# Fitting a nanobody to an Aminobacterium cell division protein

A tryptophan on a helix, with a phenylalanine and a glutamate close by, marks this site on the target, a cell division protein from Aminobacterium. The binder was a nanobody with three binding loops, CDR1 to CDR3. All structures and binding effects here came from computation rather than measurement.

Target sequence: MISQEKRAIVLGKQLFVDLWSLEGFEGIVCENPSDIAGTYRELLEESIAFIIVEEQWFNELPDTYRKRFEKMQRPVWIPFPSLLLGRD

Starting binder: QVKLQESGGGLVQPGESLTLSCAVSVRLSDLIFMGWYRQAPGKQREMVASINAYGYIMYLDSVKGRFTVSRDNTKNTVKLQMNSLKPEDTAIYYCNAAQEGTGSIAEYWGQGTQVTVSS

Folding the sequences together gives this model.
């Protein structure tokens, strides 16, 4: 089966987003997870199939947002660790 | 290209278990996301379980506690253990994978395997 290219947005703190931008990905920076309400509507854009989200940031979201995002069938949320920041 | 092949579907009675397996043609570490979706007749396809390359797991609420997703990096397989099956779990189950591209995601689907739980 031929792959289907899908649009993804990177979400997390500045450094996480900057590192993924080096790979060509568009990102949205949200330093404090509690401030997600100001960003949430941008993530609902129909063309976005995936959210690559900084894992620690995602785990610190208010429960109502995190549970909502985990239930979303579109976009699909992919938590990704900050391993690219020089951690083991 | 990534190829995905499901196996392990079948007909079972309520309360029984099945293990679905997905053979993956690349190293699992080359994928940023692997998941299981299902689609019942007349319904939209829905994700039931997912696992990323680093072990982060998510489940659909209705299967949490009954289904377990796992991976075997040495066999390049992703598995879905389905316990306490219910008629509502009847569906075609699809293996899904996502690979990082340049600025985008390459998504792949298997052909599906039928799971039928008699009512």
């Amino acid at each position: 089966m031929i792959s289907q290219e899908k649009r993804a947005i990177v979400l997390g703190k500045q450094l996480f987003v900057d590192l993924w931008s080096l790979e060509g990905f568009e990102g949205i920076v949200c330093e404090n997870p509690s401030d997600i309400a100001g960003t949430y509507r941008e993530l609902l854009e129909e063309s976005i199939a995936f959210i690559i989200v900084e894992e620690q940031w995602f785990n610190e979201l208010p429960d109502t947002y995190r549970k909502r995002f985990e239930k979303m069938q579109r976009p699909v949320w992919i938590p990704f660790p900050s391993l690219l920041l020089g951690r083991d | 290209q990534v190829k995905l092949q499901e196996s392990g579907g079948g007909l079972v009675q309520p309360g029984e278990s099945l293990t679905l397996s997905c053979a993956v043609s690349v190293r699992l570490s080359d994928l940023i996301f692997m998941g299981w979706y299902r689609q019942a007749p007349g319904k939209q396809r829905e994700m039931v379980a997912s696992i990323n390359a680093y072990g982060y797991i998510m489940y659909l609420d209705s299967v949490k506690g009954r289904f377990t997703v796992s991976r075997d990096n040495t066999k390049n397989t992703v598995k879905l253990q389905m316990n306490s099956l219910k008629p509502e779990d009847t569906a075609i189950y699809y293996c899904n994978a996502a690979q990082e591209g340049t600025g985008s995601i390459a998504e792949y689907w298997g052909q599906g395997t039928q799971v039928t739980v008699s009512s």

Numbering is sequential along each chain, not by an antibody scheme. Swaps always belong to the binder, and each mutant was built on the running best, initially the starting design.

## 1. Y56V+Y108P

Y56V+Y108P was predicted to reduce binding sharply. In CDR2, Y56 had rested against target E55, F58 and P79 and hydrogen-bonded to target N59, while Y108 in CDR3 met target S3. The mutant could not be placed reliably, so valine's shorter reach and proline's backbone constraint were only possible causes.

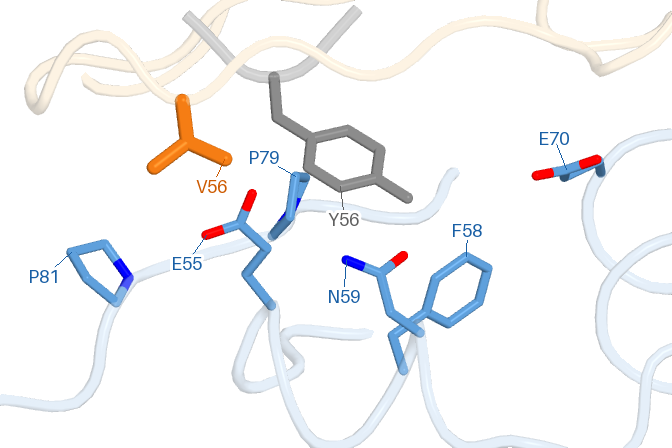
Y56V is shown with the old side chain gray, the new one orange, and target residues including E55, F58, N59 and P79 blue. These views use one predicted model apiece and draw its polar contacts as dashes; the text goes by what most predictions agree on, which may be fewer bonds.

## 2. I32L+E107K

I32L+E107K greatly weakened modelled binding. I32 in CDR1 had touched target I78. In CDR3, E107 had paired its backbone with target Q4 and formed a salt bridge with target K6. No trustworthy complex emerged, but two facing lysines would plausibly repel.

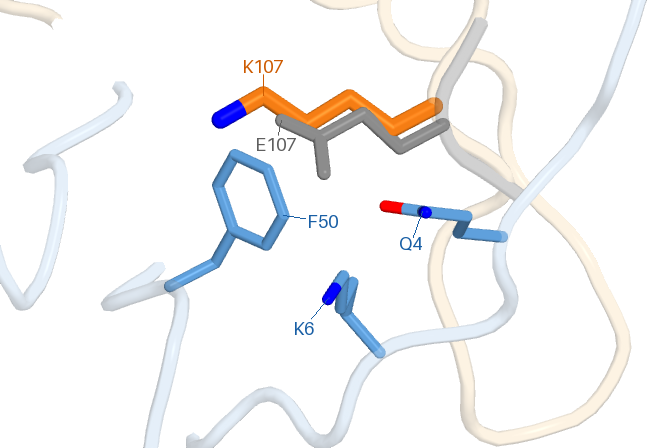
E107K is shown with target Q4, K6 and F50.

## 3. Y54V+Y108V

With Y54V+Y108V, the nanobody was expected to bind about as before, and neither swap was kept. In CDR2, V54 retained target F80 and P81 and added target E55 and P79, while V108 still met target S3. Neither ring seemed essential. Binder E107 also lost its salt bridge, with no apparent net cost.

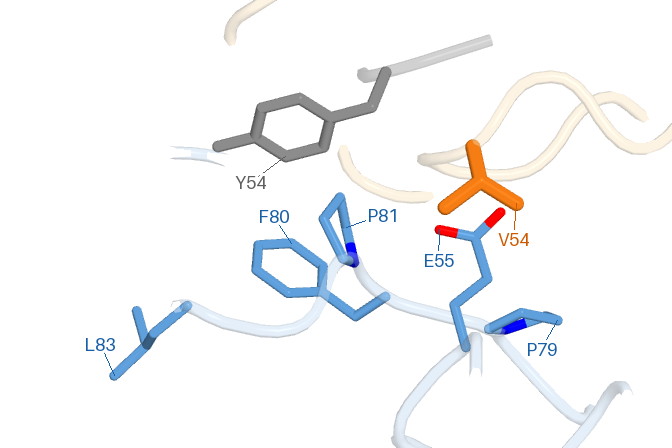
Y54V appears beside target E55, P79, F80 and P81.

## 4. F33Y+N52T+Y54G+E100L

This combination was roughly neutral for computed affinity and was set aside. In CDR3, L100 kept the contacts with target W20 and F25 while removing a negative charge near target E23. Y33 preserved contact with target V76 and I78. However, T52 traded a hydrogen bond to the target P79 backbone for contact with I78, and G54 gave up target F80. Gains and losses may have cancelled.

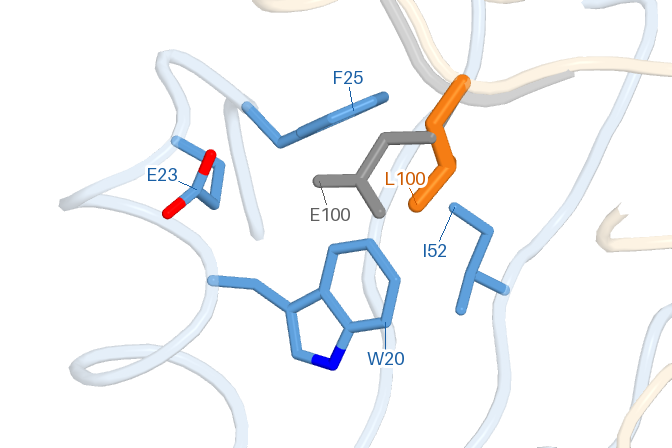
E100L appears with target W20, E23 and F25.

## 5. F33Q+N52R

F33Q+N52R produced tighter predicted binding and became the running best. In CDR2, R52 lay against target V76 and hydrogen-bonded to the target backbone at W77 instead of P79. In CDR1, Q33 only grazed target V76 and I78, where phenylalanine had packed. Removing the ring may have made room for arginine, though neither swap was tested alone. Binder Y56 gained a hydrogen bond to target E55, and binder E107 lost its salt bridge.

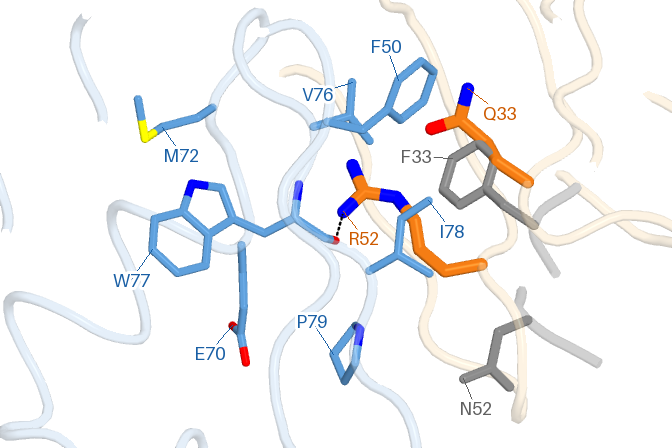
F33Q+N52R is shown with target V76, W77, I78 and P79.

## 6. A53I+S104G

Relative to the running best, A53I+S104G reduced computed binding. I53 in CDR2 touched target F80 as alanine had, but G104 in CDR3 lost serine's hydrogen bond to target E5. That loss, or glycine's extra flexibility, may have loosened the loop.

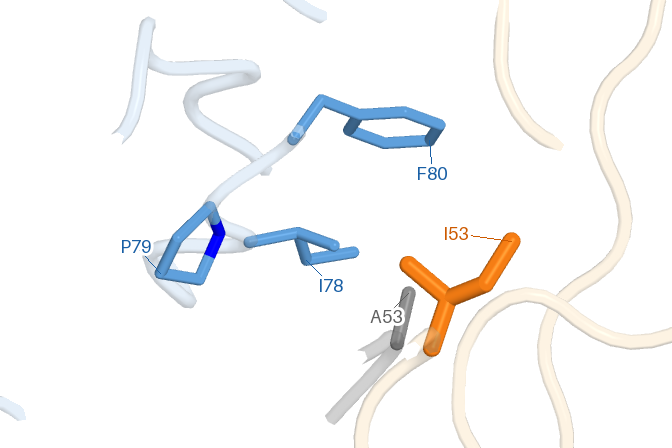
A53I is drawn beside target I78, P79 and F80.

## 7. I32W+M58A+G101K+Y108F

These swaps were predicted to weaken binding severely. W32 reached beyond target I78 and F80 to W20, F25 and I52, yet A58 in CDR2 gave up target K71, and binder Y56 shifted from target E55 to E70. K101 made only glancing contacts, and F108 kept target S3. The bulky tryptophan may have added contacts by displacing its neighbours.

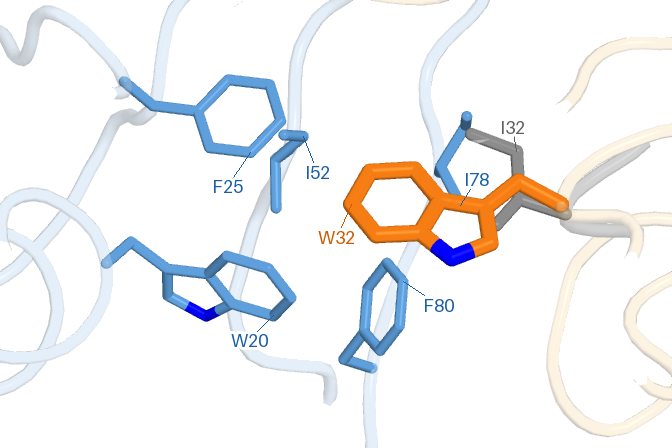
I32W is shown among target W20, F25, I52, I78 and F80.

## 8. Y56L+E100N+G103T+E107L

This set made the nanobody a much poorer predicted binder. It removed Y56's hydroxyl, a likely source of the bond to target E55, and altered three CDR3 residues, including G103, whose backbone had bonded to target E23. Without a dependable model of the complex, the damage could not be traced.

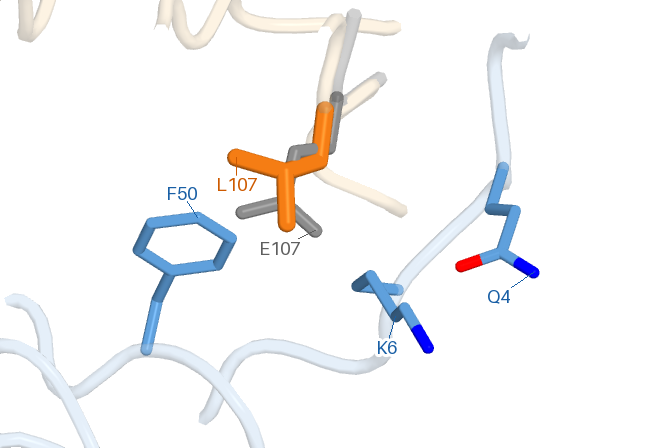
E107L is drawn with target Q4, K6 and F50.

## 9. E100W+G103T

E100W+G103T lowered modelled affinity steeply. W100 kept target W20 and F25 and added target I52 and F80, but T103 met target G24 and lost the backbone bond to E23. Glycine can adopt backbone angles that threonine resists, so loop strain was one candidate cause and crowding by tryptophan another.

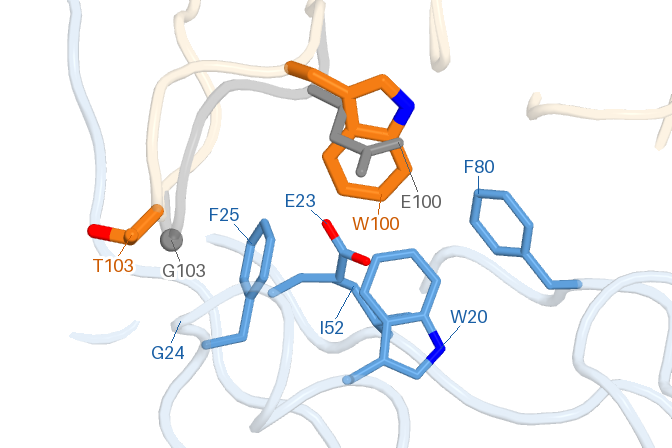
E100W+G103T appears with target W20, E23, G24 and F25.

## 10. A53I+A98L

Compared with the running best, A53I+A98L produced far looser predicted binding. L98 in CDR3 met target F50 as alanine had, while I53 lost target F80. Binder I32, R52 and Y56 lost their packing against target I78, V76 and P79, respectively, suggesting that added bulk wedged the surfaces apart.

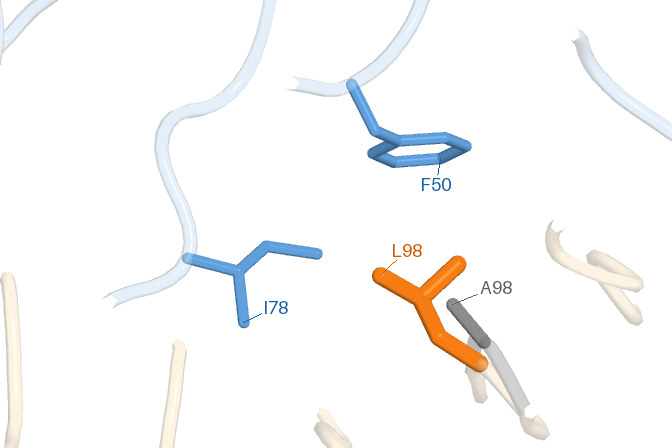
A98L is shown beside target F50 and I78.

## 11. I32L+Y56F+S104D+Y108N

The computed effect of this mutant was reduced binding. L32 lost target I78, and F56, lacking a hydroxyl, lost the hydrogen bond to target E55. D104 put a negative charge beside target E5, where serine had hydrogen-bonded. A new bond from N108 to target S3 apparently did not compensate.

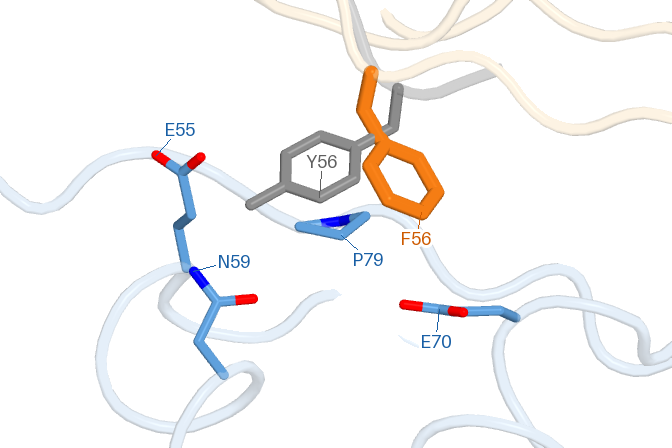
Y56F appears with target E55, E70 and P79.

## 12. R52T+E100L+G101R+T102R

These swaps strengthened predicted binding, and all were carried forward. L100 covered target W20 and F25 without a like charge near E23. At two CDR3 positions that had scarcely reached the target, R101 formed a salt bridge with target E5, while R102 bonded to the target L22 backbone and lay along E23 and G24. T52 surrendered the bond to target W77. Positive charge probably suited this acidic patch, although no swap was isolated.

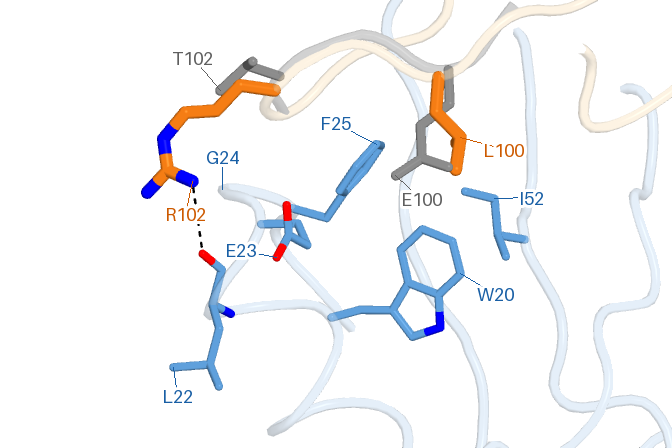
E100L+T102R is shown with target W20, L22, E23, G24 and F25.

## 13. I32T+R102D

I32T+R102D was expected to make the nanobody bind worse. The smaller, more polar T32 kept target F80 but lost I78. D102 lost the bond to target L22 and only brushed target E23, whose matching charge may have pushed it away.

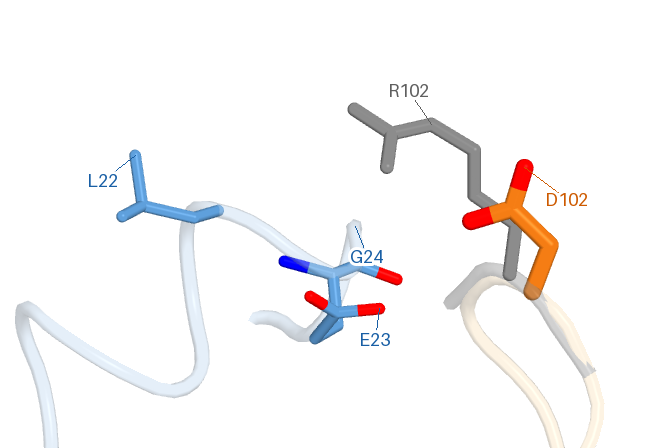
R102D is drawn beside target L22, E23 and G24.

## 14. L100W+E107L

L100W+E107L caused a large drop in computed affinity. W100 retained target W20 and F25 and added E23. L107 kept its backbone bond to target Q4 but could not form the salt bridge with target K6, present again in the running best. Earlier mutants had lost that bridge without evident harm, so the contacts did not explain so large a drop.

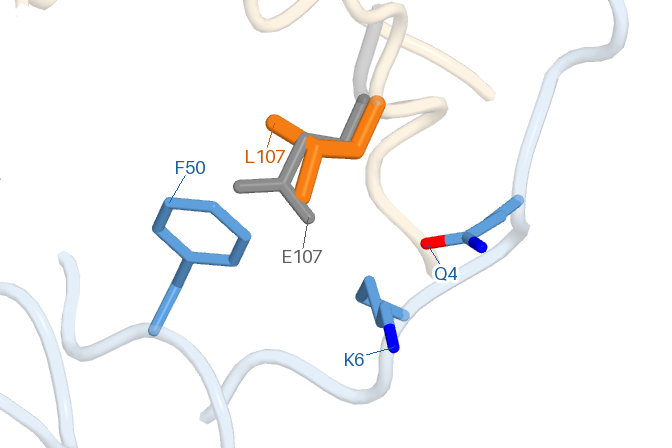
E107L appears beside target Q4, K6 and F50.

## 15. A53V+M58K

A53V+M58K produced roughly equivalent predicted binding and was not kept. Position 53 had no consistent target contact before or after. K58 lay against target E70 like methionine and added a hydrogen bond to the target W77 backbone, perhaps offset by the cost of stripping water from lysine.

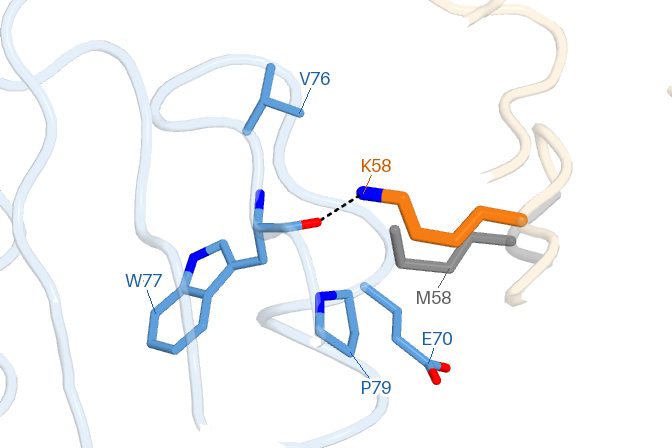
M58K is shown with target E70, V76, W77 and P79.

## 16. I32E+Y56M+R101H+R102S

Relative to the running best, this mutant reduced modelled binding. E32 lost target I78, and M56 lost target F58 and a hydrogen bond to target E70. H101 held target E5 by a hydrogen bond rather than a salt bridge, while S102 no longer reached target L22. Any of these losses could have contributed.

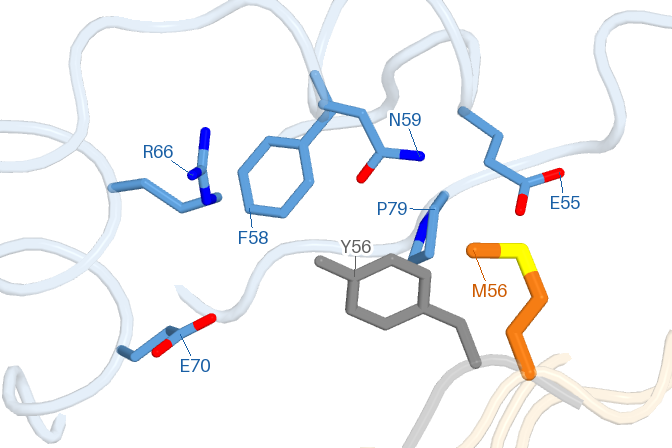
Y56M appears with target E55, F58, E70 and P79.

## What this target wants from a binder

The overall best was mutant 12, which differed from the start by F33Q+N52T+E100L+G101R+T102R and was predicted to bind better.

Final binder: QVKLQESGGGLVQPGESLTLSCAVSVRLSDLIQMGWYRQAPGKQREMVASITAYGYIMYLDSVKGRFTVSRDNTKNTVKLQMNSLKPEDTAIYYCNAAQLRRGSIAEYWGQGTQVTVSS

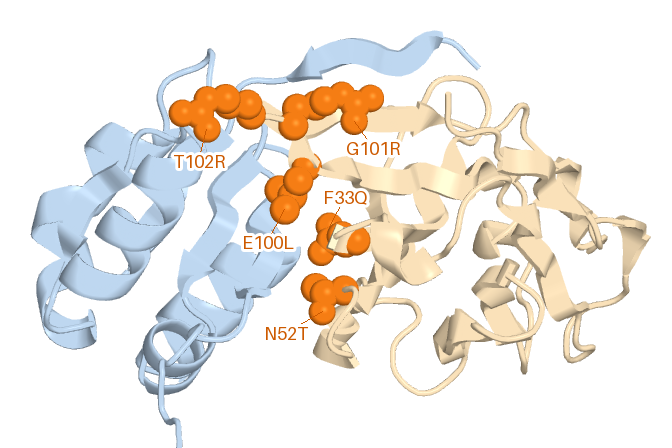
The final complex shows the target in pale blue and the binder in pale orange, with side chains changed from the start as orange spheres.

Because swaps always came in groups, preferences at single positions remained inferences. In CDR3, the predictions favored a medium-sized hydrophobic residue at 100 against target W20 and F25, with arginines at 101 and 102 near target E5 and E23. They favored keeping binder G103, I105 and E107, whose backbones bonded to target E23, K6 and Q4, and the small hydrogen-bonding S104. In the other loops, they favored isoleucine at 32 against target I78 and F80, and tyrosine at 56, offering both ring and hydroxyl. Binder positions 52, 54 and 58 tolerated some variation.

The predictions disfavored designs with tryptophan at binder 32 or 100, extra bulk at 98 or 103, acidic residues at 102 or 104, or replacements for I32, Y56 or E107.